The surface this binder covers is a patchwork. A loop near the start of the target's chain runs into a helix, and beside them lie the edges of two strands. Greasy side chains sit next to charged ones, and stretches of backbone are open to hydrogen bonds. What should a small helical protein place against such a surface?

The target is a putative restriction endonuclease domain-containing protein from Cyanophyceae. Every structure and every binding outcome here is computed; nothing has been measured in a laboratory.

Target sequence: MRTLTKWTVSEYHNLIQKGILDHKRVELLDGELVEMAPESPLHRTVMDKGNDYLRSLLHGKAGVYEGHPITLTNSEPEPDIVVVQLPKSQYSERHPNASEIFLLIEVAKSTLSSDLSDKKNLYQKEGIKEYWVIDLVNNQLHIFKDLINAQYRSMTIYTEGNVIPNAFPNLEISVAKLLN
Starting binder sequence: QDRESNRRWFRRAMRALFRLILRLRDRDPDKAREAQQLMRVLLRAADQGGDGRRDARRARRAVRRLLRQ

Predicted starting complex, target first:
Amino acid sequence: MRTLTKWTVSEYHNLIQKGILDHKRVELLDGELVEMAPESPLHRTVMDKGNDYLRSLLHGKAGVYEGHPITLTNSEPEPDIVVVQLPKSQYSERHPNASEIFLLIEVAKSTLSSDLSDKKNLYQKEGIKEYWVIDLVNNQLHIFKDLINAQYRSMTIYTEGNVIPNAFPNLEISVAKLLN
Amino acid sequence: QDRESNRRWFRRAMRALFRLILRLRDRDPDKAREAQQLMRVLLRAADQGGDGRRDARRARRAVRRLLRQ
């Protein structure tokens, strides 16, 4: 019985609709139901400040969601921060898909290894154009971008200074404000 | 009635199987995979209505056996 019995996104939505998953915080990752780790106060604080900071910078240019699902081909993760195409009203009946996402950010401490490996590979395969990891273990920002043939061609680590997301070439984002 | 009793059983069974998968994924992956296959069978049977009744009865027996272990 080692056959691949991966859940589809459609089946996942059916489980949610029927209330099967109500008592657990889960994601669908590459067809697998994965329980989310409990959120620490530090993780929430960094995520909340990052969302506030990005919303202030992107007012009128993009939507910013905090801890809400996105719908991919074989996954429905709940990324900590996602920057999406406006208007937000288009997401009243469905979650954003990969083509509607400018930037996806995970805040990582206990999950750092997975966020830099399995989740990075999932996001690049699913067409997420730019992926950032706020690394609370090493106090640094990892940036994966320049997606070509389902692979990020650029990976850079920053501890200070300003970074510019590809989708907003005139937007300077302070590394220190994301890390603190 | 029978429809409501079947829905209540279905939700309880599915939640029990889901919890089993989460608990056993690393410790007994074969049992976790069996639980996942039963969940999928039950989900499809619930959506099929009358056509799914034979699959649902078979799955109920398998659920009882699996959850007893």
């Amino acid at each position: 019985m080692r056959t691949l019995t991966k859940w589809t996104v459609s089946e996942y939505h059916n489980l949610i609709q029927k209330g099967i998953l109500d008592h657990k915080r889960v994601e669908l990752l590459d067809g697998e139901l994965v329980e989310m780790a409990p959120e620490s106060p530090l993780h929430r604080t960094v995520m909340d400040k990052g969302n506030d900071y990005l919303r202030s910078l992107l007012h009128g240019k993009a939507g910013v969601y905090e801890g809400h699902p996105i719908t991919l081909t074989n996954s429905e993760p709940e990324p900590d921060i996602v920057v999406v195409q406006l208007p937000k009203s288009q997401y009243s009946e469905r979650h954003p898909n990969a083509s509607e996402i400018f930037l996806l950010i995970e805040v990582a401490k206990s999950t750092l290894s997975s966020d830099l490996s399995d989740k990075k590979n999932l996001y690049q395969k699913e067409g997420i154009k730019e992926y950032w990891v706020i690394d609370l273990v090493n106090n640094q920002l990892h940036i994966f971008k320049d997606l070509i043939n389902a692979q990020y061609r650029s990976m850079t680590i920053y501890t200070e200074g300003n970074v510019i997301p590809n989708a907003f070439p005139n937007l300077e984002i302070s590394v220190a404000k994301l890390l603190n | 009635q029978d429809r409501e009793s079947n829905r209540r059983w279905f939700r309880r069974a599915m939640r029990a199987l889901f919890r089993l998968i989460l608990r056993l994924r690393d410790r007994d992956p074969d049992k976790a995979r069996e639980a996942q296959q039963l969940m999928r069978v039950l989900l499809r049977a619930a959506d099929q209505g009358g056509d799914g009744r034979r699959d649902a009865r078979r799955a109920r027996r398998a659920v009882r056996r699996l959850l007893r272990q």

Two binder helices do the work. In helix 1, F10 lies over the target's K18, M14 and R15 meet I20, and F18 sits among L21, K24, V26 and L33. L22 rests against K24 and E35, while R25 hydrogen-bonds to the backbone of L33. In helix 2, R33 meets R2, Q36 and M39 meet W7, and R40 touches T5 and W7 and forms a salt bridge with E11. L43 covers E11, N14, L15 and K18, and D47 pairs with K18. This is our first working design.

## Trial 1: R33Q and L43M

How is predicted binding affected by R33Q and L43M, both in helix 2?

Result: Negatively; the variant is predicted to be worse, and the working design stays. Q33 trades the target's R2 for L4 and a hydrogen bond to the backbone of T5. M43 keeps N14 and L15 and gains W7, but loses E11 and K18. Perhaps the thinner cover at 43 costs more than Q33 brings, though the pair was never separated.

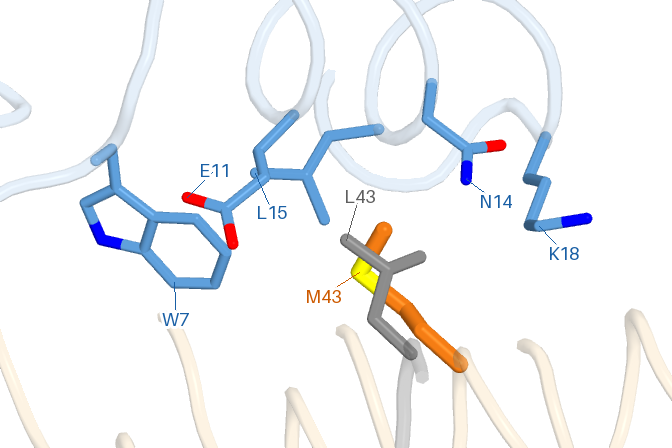
L43M beside the target's W7, E11, N14, L15 and K18, with the old side chain gray, the new one orange and the target's residues blue. Throughout, dashed lines are the polar contacts of just the one model drawn; the text goes by what most predictions agree on, which may be fewer bonds.

## Trial 2: Q36R, Q37Y, R40Y and L43M

Up, down, or flat: how do Q36R, Q37Y, R40Y and L43M, all in helix 2, affect predicted binding?

Result: Down, and by a large margin, so the working design is unchanged. R36 only grazes the target, where Q36 had a hydrogen bond to the backbone of T5 and contact with W7. Y37 and Y40 both settle on L4. Tyrosine carries no positive charge, so the salt bridge from R40 to the target's E11 goes, a likely part of the loss. D47 also loses its salt bridge with K18. Four mutations together leave the blame shared.

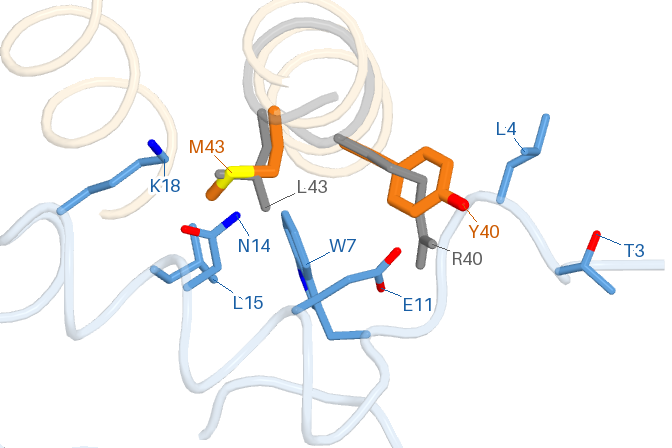
L43M and R40Y near the target's T3, L4, W7, E11, N14, L15 and K18.

## Trial 3: R25M, R33P, Q36D and L43F

What happens to predicted binding if we go with R25M in helix 1 and R33P, Q36D and L43F in helix 2?

Result: It gets much weaker, and the working design stays. The model no longer places the binder reliably, so the new contacts can't be read. What is at stake is clear from the old ones: R25 and Q36 held the backbones of L33 and T5, R33 met R2, and L43 covered the target's helix. One plausible contributor is P33, since proline tends to disrupt a helix, but the other three mutations may matter too.

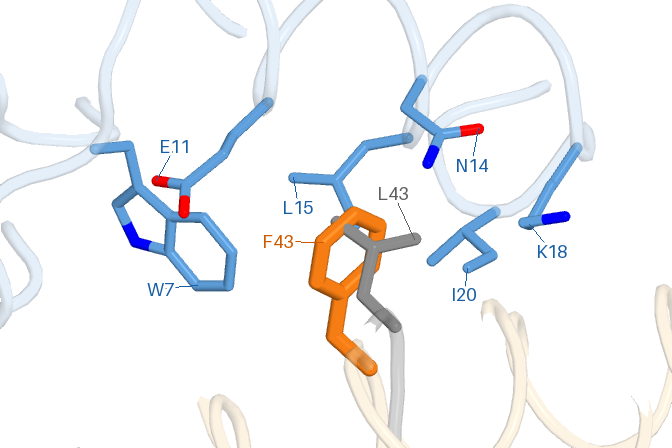
L43F near the target's W7, E11, N14, L15, K18 and I20.

## Trial 4: R40H and L43N

Is there any predicted binding benefit from R40H and L43N, both in helix 2?

Result: No benefit, no harm; the prediction is about level, and the working design is kept. H40 still touches T5 and W7 but gives up the salt bridge with E11 and the hydrogen bond to the backbone of K6. N43 swaps L43's broad contact for a hydrogen bond to K18. Nearby, Q36 loses W7 and D47 loses N14. The polar asparagine may suit this polar stretch of the target well enough to offset some of those losses.

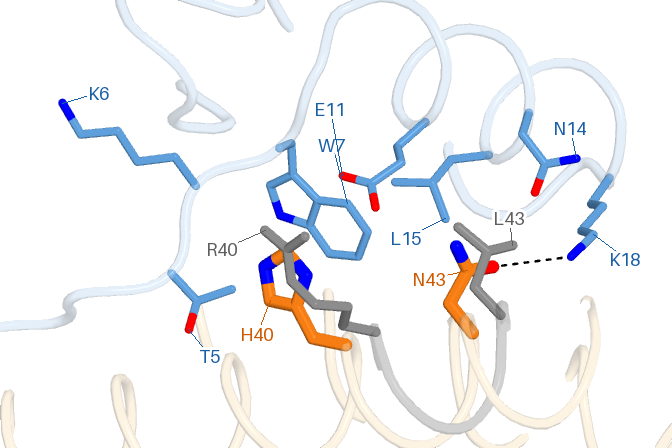
R40H and L43N near the target's T5, K6, W7, E11, N14, L15 and K18.

## Trial 5: R15H, L22M, R33L and M39Y

Is the variant with R15H and L22M in helix 1, and R33L and M39Y in helix 2, predicted to be a stronger binder?

Result: No, it's a weaker one, and the working design stays. The whole binder shifts on the target. H15 keeps I20 but loses the hydrogen bond to the backbone of G19. M22 leaves K24 and E35 for L33, L33 of the binder leaves R2 for L4, and Y39 adds L15 and I20 to W7. F18 also gains W7, L15 and I20, while F10 loses K18 and M14 loses I20. With so much moving, the contacts don't single out a cause.

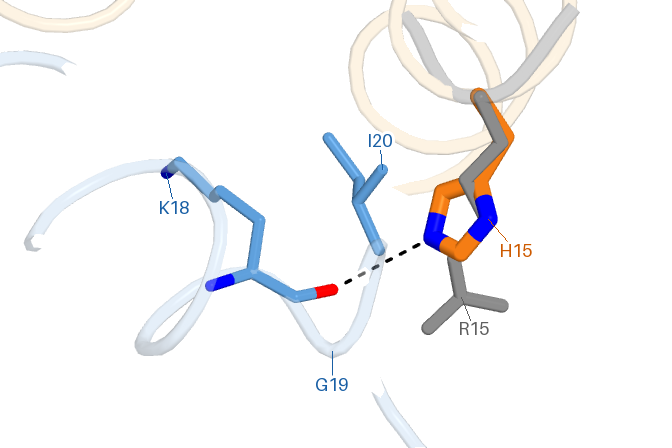
R15H near the target's K18, G19 and I20, with the old binder laid onto the new pose.

## Trial 6: L22F, R33N and R40Q

How is predicted binding affected by L22F in helix 1 with R33N and R40Q in helix 2?

Result: It isn't, really; the variant comes out about even and is not adopted. F22 keeps E35 and trades K24 for L33. N33 moves from R2 to L4 and hydrogen-bonds to the backbone of T5. Q40 keeps W7 and the backbone of K6, and meets E11 through a hydrogen bond instead of a salt bridge. Glutamine is neutral but still polar, which may be why so much of R40's role survives.

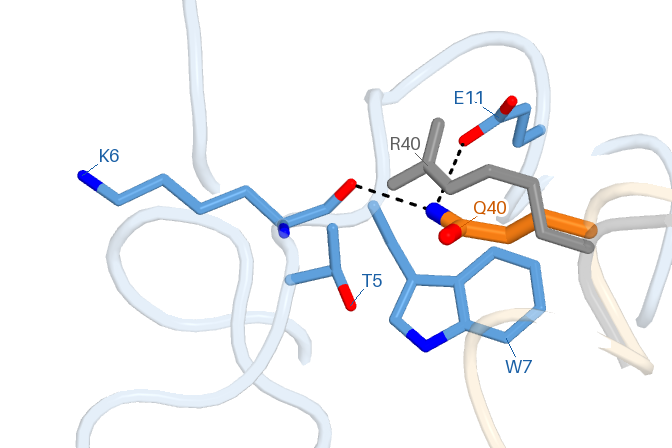
R40Q near the target's T5, K6, W7 and E11.

## Trial 7: R40H, Q37N and A56I

Up, down, or flat: how do Q37N and R40H in helix 2, with A56I in helix 3, affect predicted binding?

Result: Up; the variant is predicted to be better and becomes the working design, so N37, H40 and I56 carry forward. The contacts don't explain why. N37 brushes T5 just as Q37 did, I56 has no steady contact with the target, and H40 keeps T5 and W7 while losing the links to K6 and E11. Since R40H also appeared in the level result of trial 4, it can't be given the credit alone.

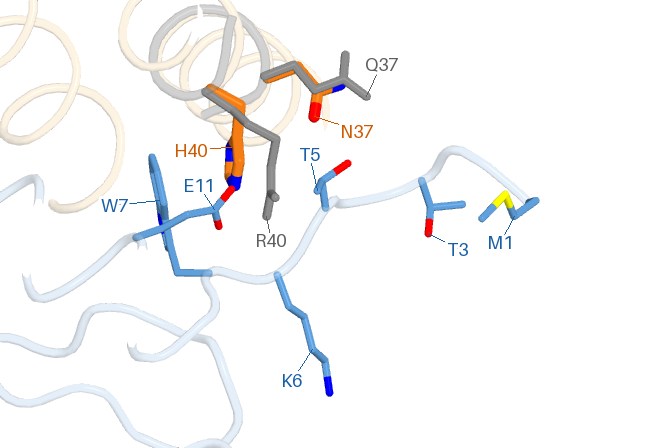
R40H and Q37N near the target's M1, T3, T5, K6, W7 and E11.

## Trial 8: F10S, M14F and L22K

What happens to predicted binding if we go with F10S, M14F and L22K, all in helix 1?

Result: It gets much weaker, and the working design stays. F10 had covered K18 and I20; S10 touches nothing steadily, probably because serine is too small to replace an aromatic ring. F14 keeps I20 and adds W7 and L15, and K22 gains a salt bridge with E35. But R15 loses both I20 and a salt bridge with D22. The new contacts evidently don't rescue the set.

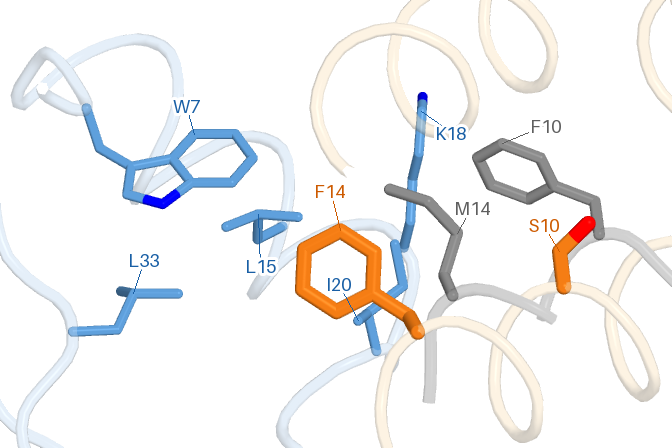
F10S and M14F near the target's W7, L15, K18, I20 and L33.

## Trial 9: F18L and A46D

Is there any predicted binding benefit from F18L in helix 1 and A46D in helix 2?

Result: Yes, a predicted benefit; L18 and D46 join the working design. L18 touches only K24, where F18 also reached L21, V26 and L33. D46 forms a salt bridge with K18, which A46 merely brushed, and R25 gains one with E32. Negative aspartate against positive lysine is a sensible match and may account for some of the gain, though the two mutations were not tested apart.

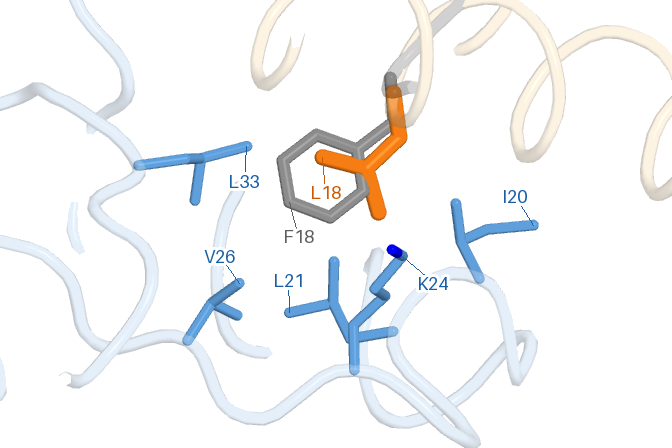
F18L near the target's I20, L21, K24, V26 and L33.

## Trial 10: R19Q, L22Y and R25T

Is the variant with R19Q, L22Y and R25T, all in helix 1, predicted to be a stronger binder?

Result: No, it's a weaker binder, and the working design stays. Y22 keeps L22's contacts with K24 and E35, and R19 had only grazed K24. The clearest loss is at 25: R25 held E32 by a salt bridge and the backbone of L33 by a hydrogen bond, while T25 touches nothing steadily. Uncharged threonine can't pair with E32, a likely part of the cost. L18 loses K24 as well.

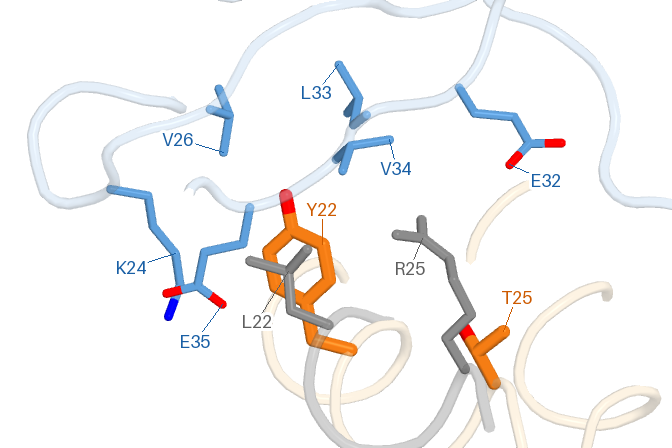
L22Y and R25T near the target's K24, V26, E32, L33, V34 and E35.

## Trial 11: R15Q, H40N and L43W

How is predicted binding affected by R15Q in helix 1 with H40N and L43W in helix 2?

Result: Negatively, and by a large margin; the working design stays. Q15 keeps both of R15's contacts, G19 and I20. N40 leaves T5, W7 and K6 for the backbone of L4. W43 touches all that L43 did and adds W7, yet D47 loses both N14 and K18, and F10 loses K18. Tryptophan is much bulkier than leucine, so it may crowd its neighbors, though H40N could share the blame.

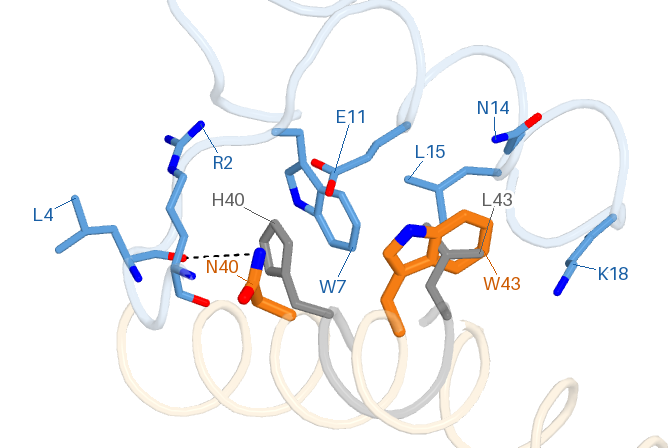
H40N and L43W near the target's R2, L4, W7, E11, N14, L15 and K18.

## Trial 12: R33E and N37V

Up, down, or flat: how do R33E and N37V, both in helix 2, affect predicted binding?

Result: Flat; the prediction is about the same, and the working design is kept. R33 now rests against L4. E33 does too, and adds hydrogen bonds to T5. V37 still grazes T5 but no longer T3. The contacts don't show why E33's extra bonds bring no gain.

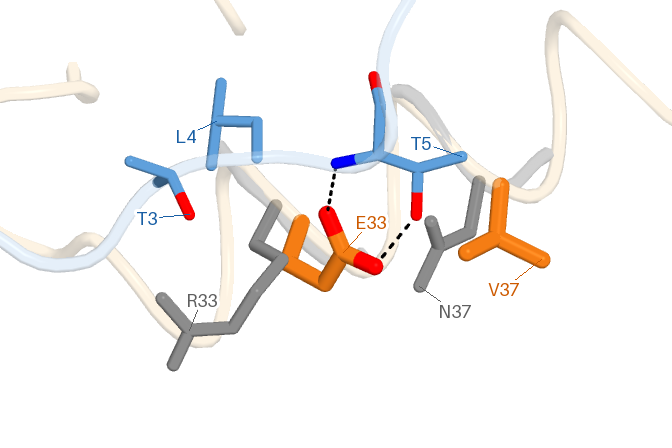
R33E and N37V near the target's T3, L4 and T5.

## Trial 13: R25I and M39I

What happens to predicted binding if we go with R25I in helix 1 and M39I in helix 2?

Result: It gets much weaker, and the working design stays. The model can't settle the variant on the target, so no new contacts can be trusted. Before the change, R25 held E32 and the backbone of L33, and M39 covered W7. Isoleucine has no charge to offer E32, which probably hurts, but the part played by M39I remains open.

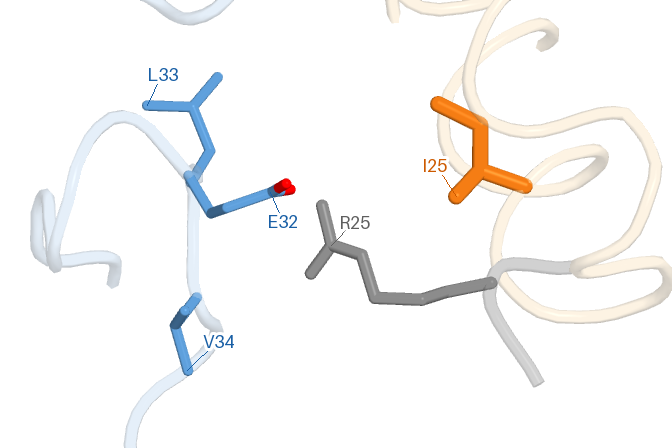
R25I near the target's E32, L33 and V34, with the variant laid onto the earlier design's pose.

## Trial 14: Q36K and H40L

Is there any predicted binding benefit from Q36K and H40L, both in helix 2?

Result: None; it's a predicted liability, and the working design stays. K36 keeps W7 but loses the hydrogen bond to the backbone of T5. L40 meets W7 and E11 but loses T5 and the hydrogen bond to the backbone of K6. Leucine's side chain can't form hydrogen bonds, which likely contributes. R25 also loses its salt bridge with E32.

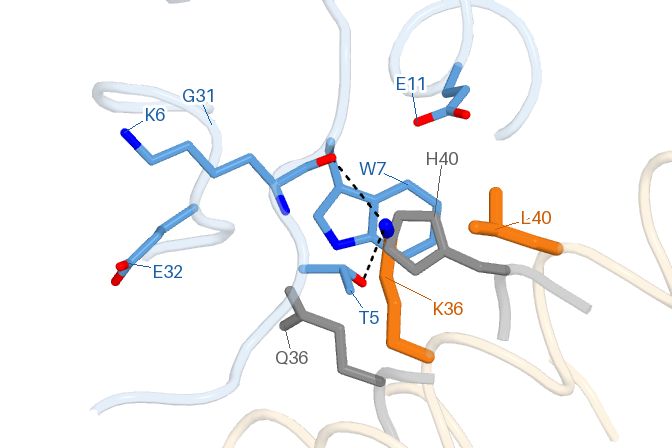
Q36K and H40L near the target's T5, K6, W7, E11, G31 and E32.

## Trial 15: Q36N, L43N, D47N and Q48A

Is the variant with Q36N, L43N, D47N and Q48A, all in helix 2, predicted to be a stronger binder?

Result: Yes, stronger; all four mutations enter the working design. N36 keeps the backbone of T5, gains a hydrogen bond to W7 and rests against L4. N43 gives up E11 and L15 but hydrogen-bonds to N14 and K18, as N47 does. Position 48 has no steady contact before or after. R33 gains T3 and the backbone of R2, while R25 loses the backbone of L33. Small polar asparagines may suit this polar patch, but no single one can be credited.

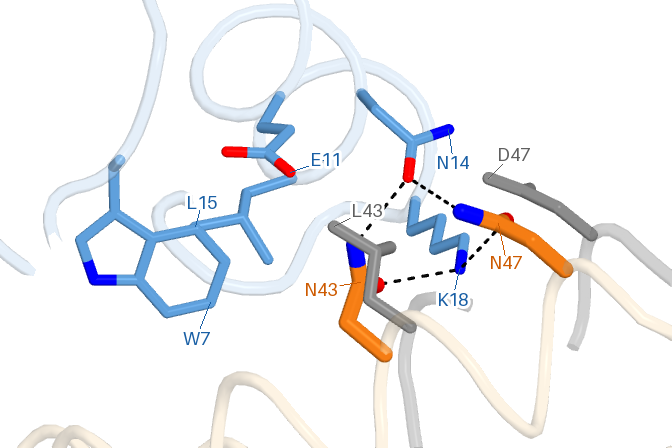
L43N and D47N near the target's W7, E11, N14, L15 and K18.

## What this target wants from a binder

That last working design is the overall best, predicted to be far better than the start.

Final binder sequence: QDRESNRRWFRRAMRALLRLILRLRDRDPDKAREANNLMHVLNRADNAGGDGRRDIRRARRAVRRLLRQ

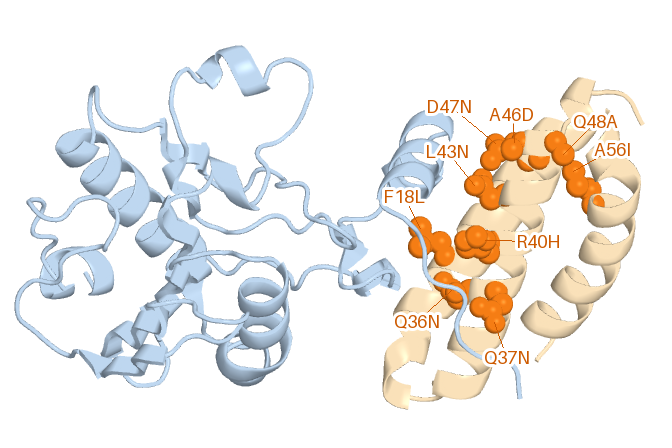
The whole final complex, with the target pale blue, the binder pale orange and the side chains that differ from the start shown as orange spheres.

So what do the predictions favor? Along helix 1, they favor an aromatic F10 over the target's K18, M14 and R15 near I20, and greasy leucines at 18 and 22 near K24. Position 22 also accepts phenylalanine without clear loss. An arginine at 25 looks valuable for pairing with E32: methionine, threonine and isoleucine there all sit in losing variants, though never alone.

Along helix 2, they favor small polar side chains facing the loop and the target's helix. Asparagine at 36 reaches T5 and W7, whereas arginine, lysine and aspartate there appear only in losing sets. Histidine at 40 suits T5, W7 and the backbone of K6. At 43, asparagine comes out level or better, while methionine, phenylalanine and tryptophan all keep losing company. D46 answers K18's charge, N47 adds hydrogen bonds to N14 and K18, and M39 covers W7. Positions 33 and 37 look more forgiving, though proline at 33 is a poor bet within a helix.

What should be avoided? Bulk at 43, loss of charge at 25, and a tiny side chain at 10. Because mutations nearly always traveled together, these remain leanings to test one at a time.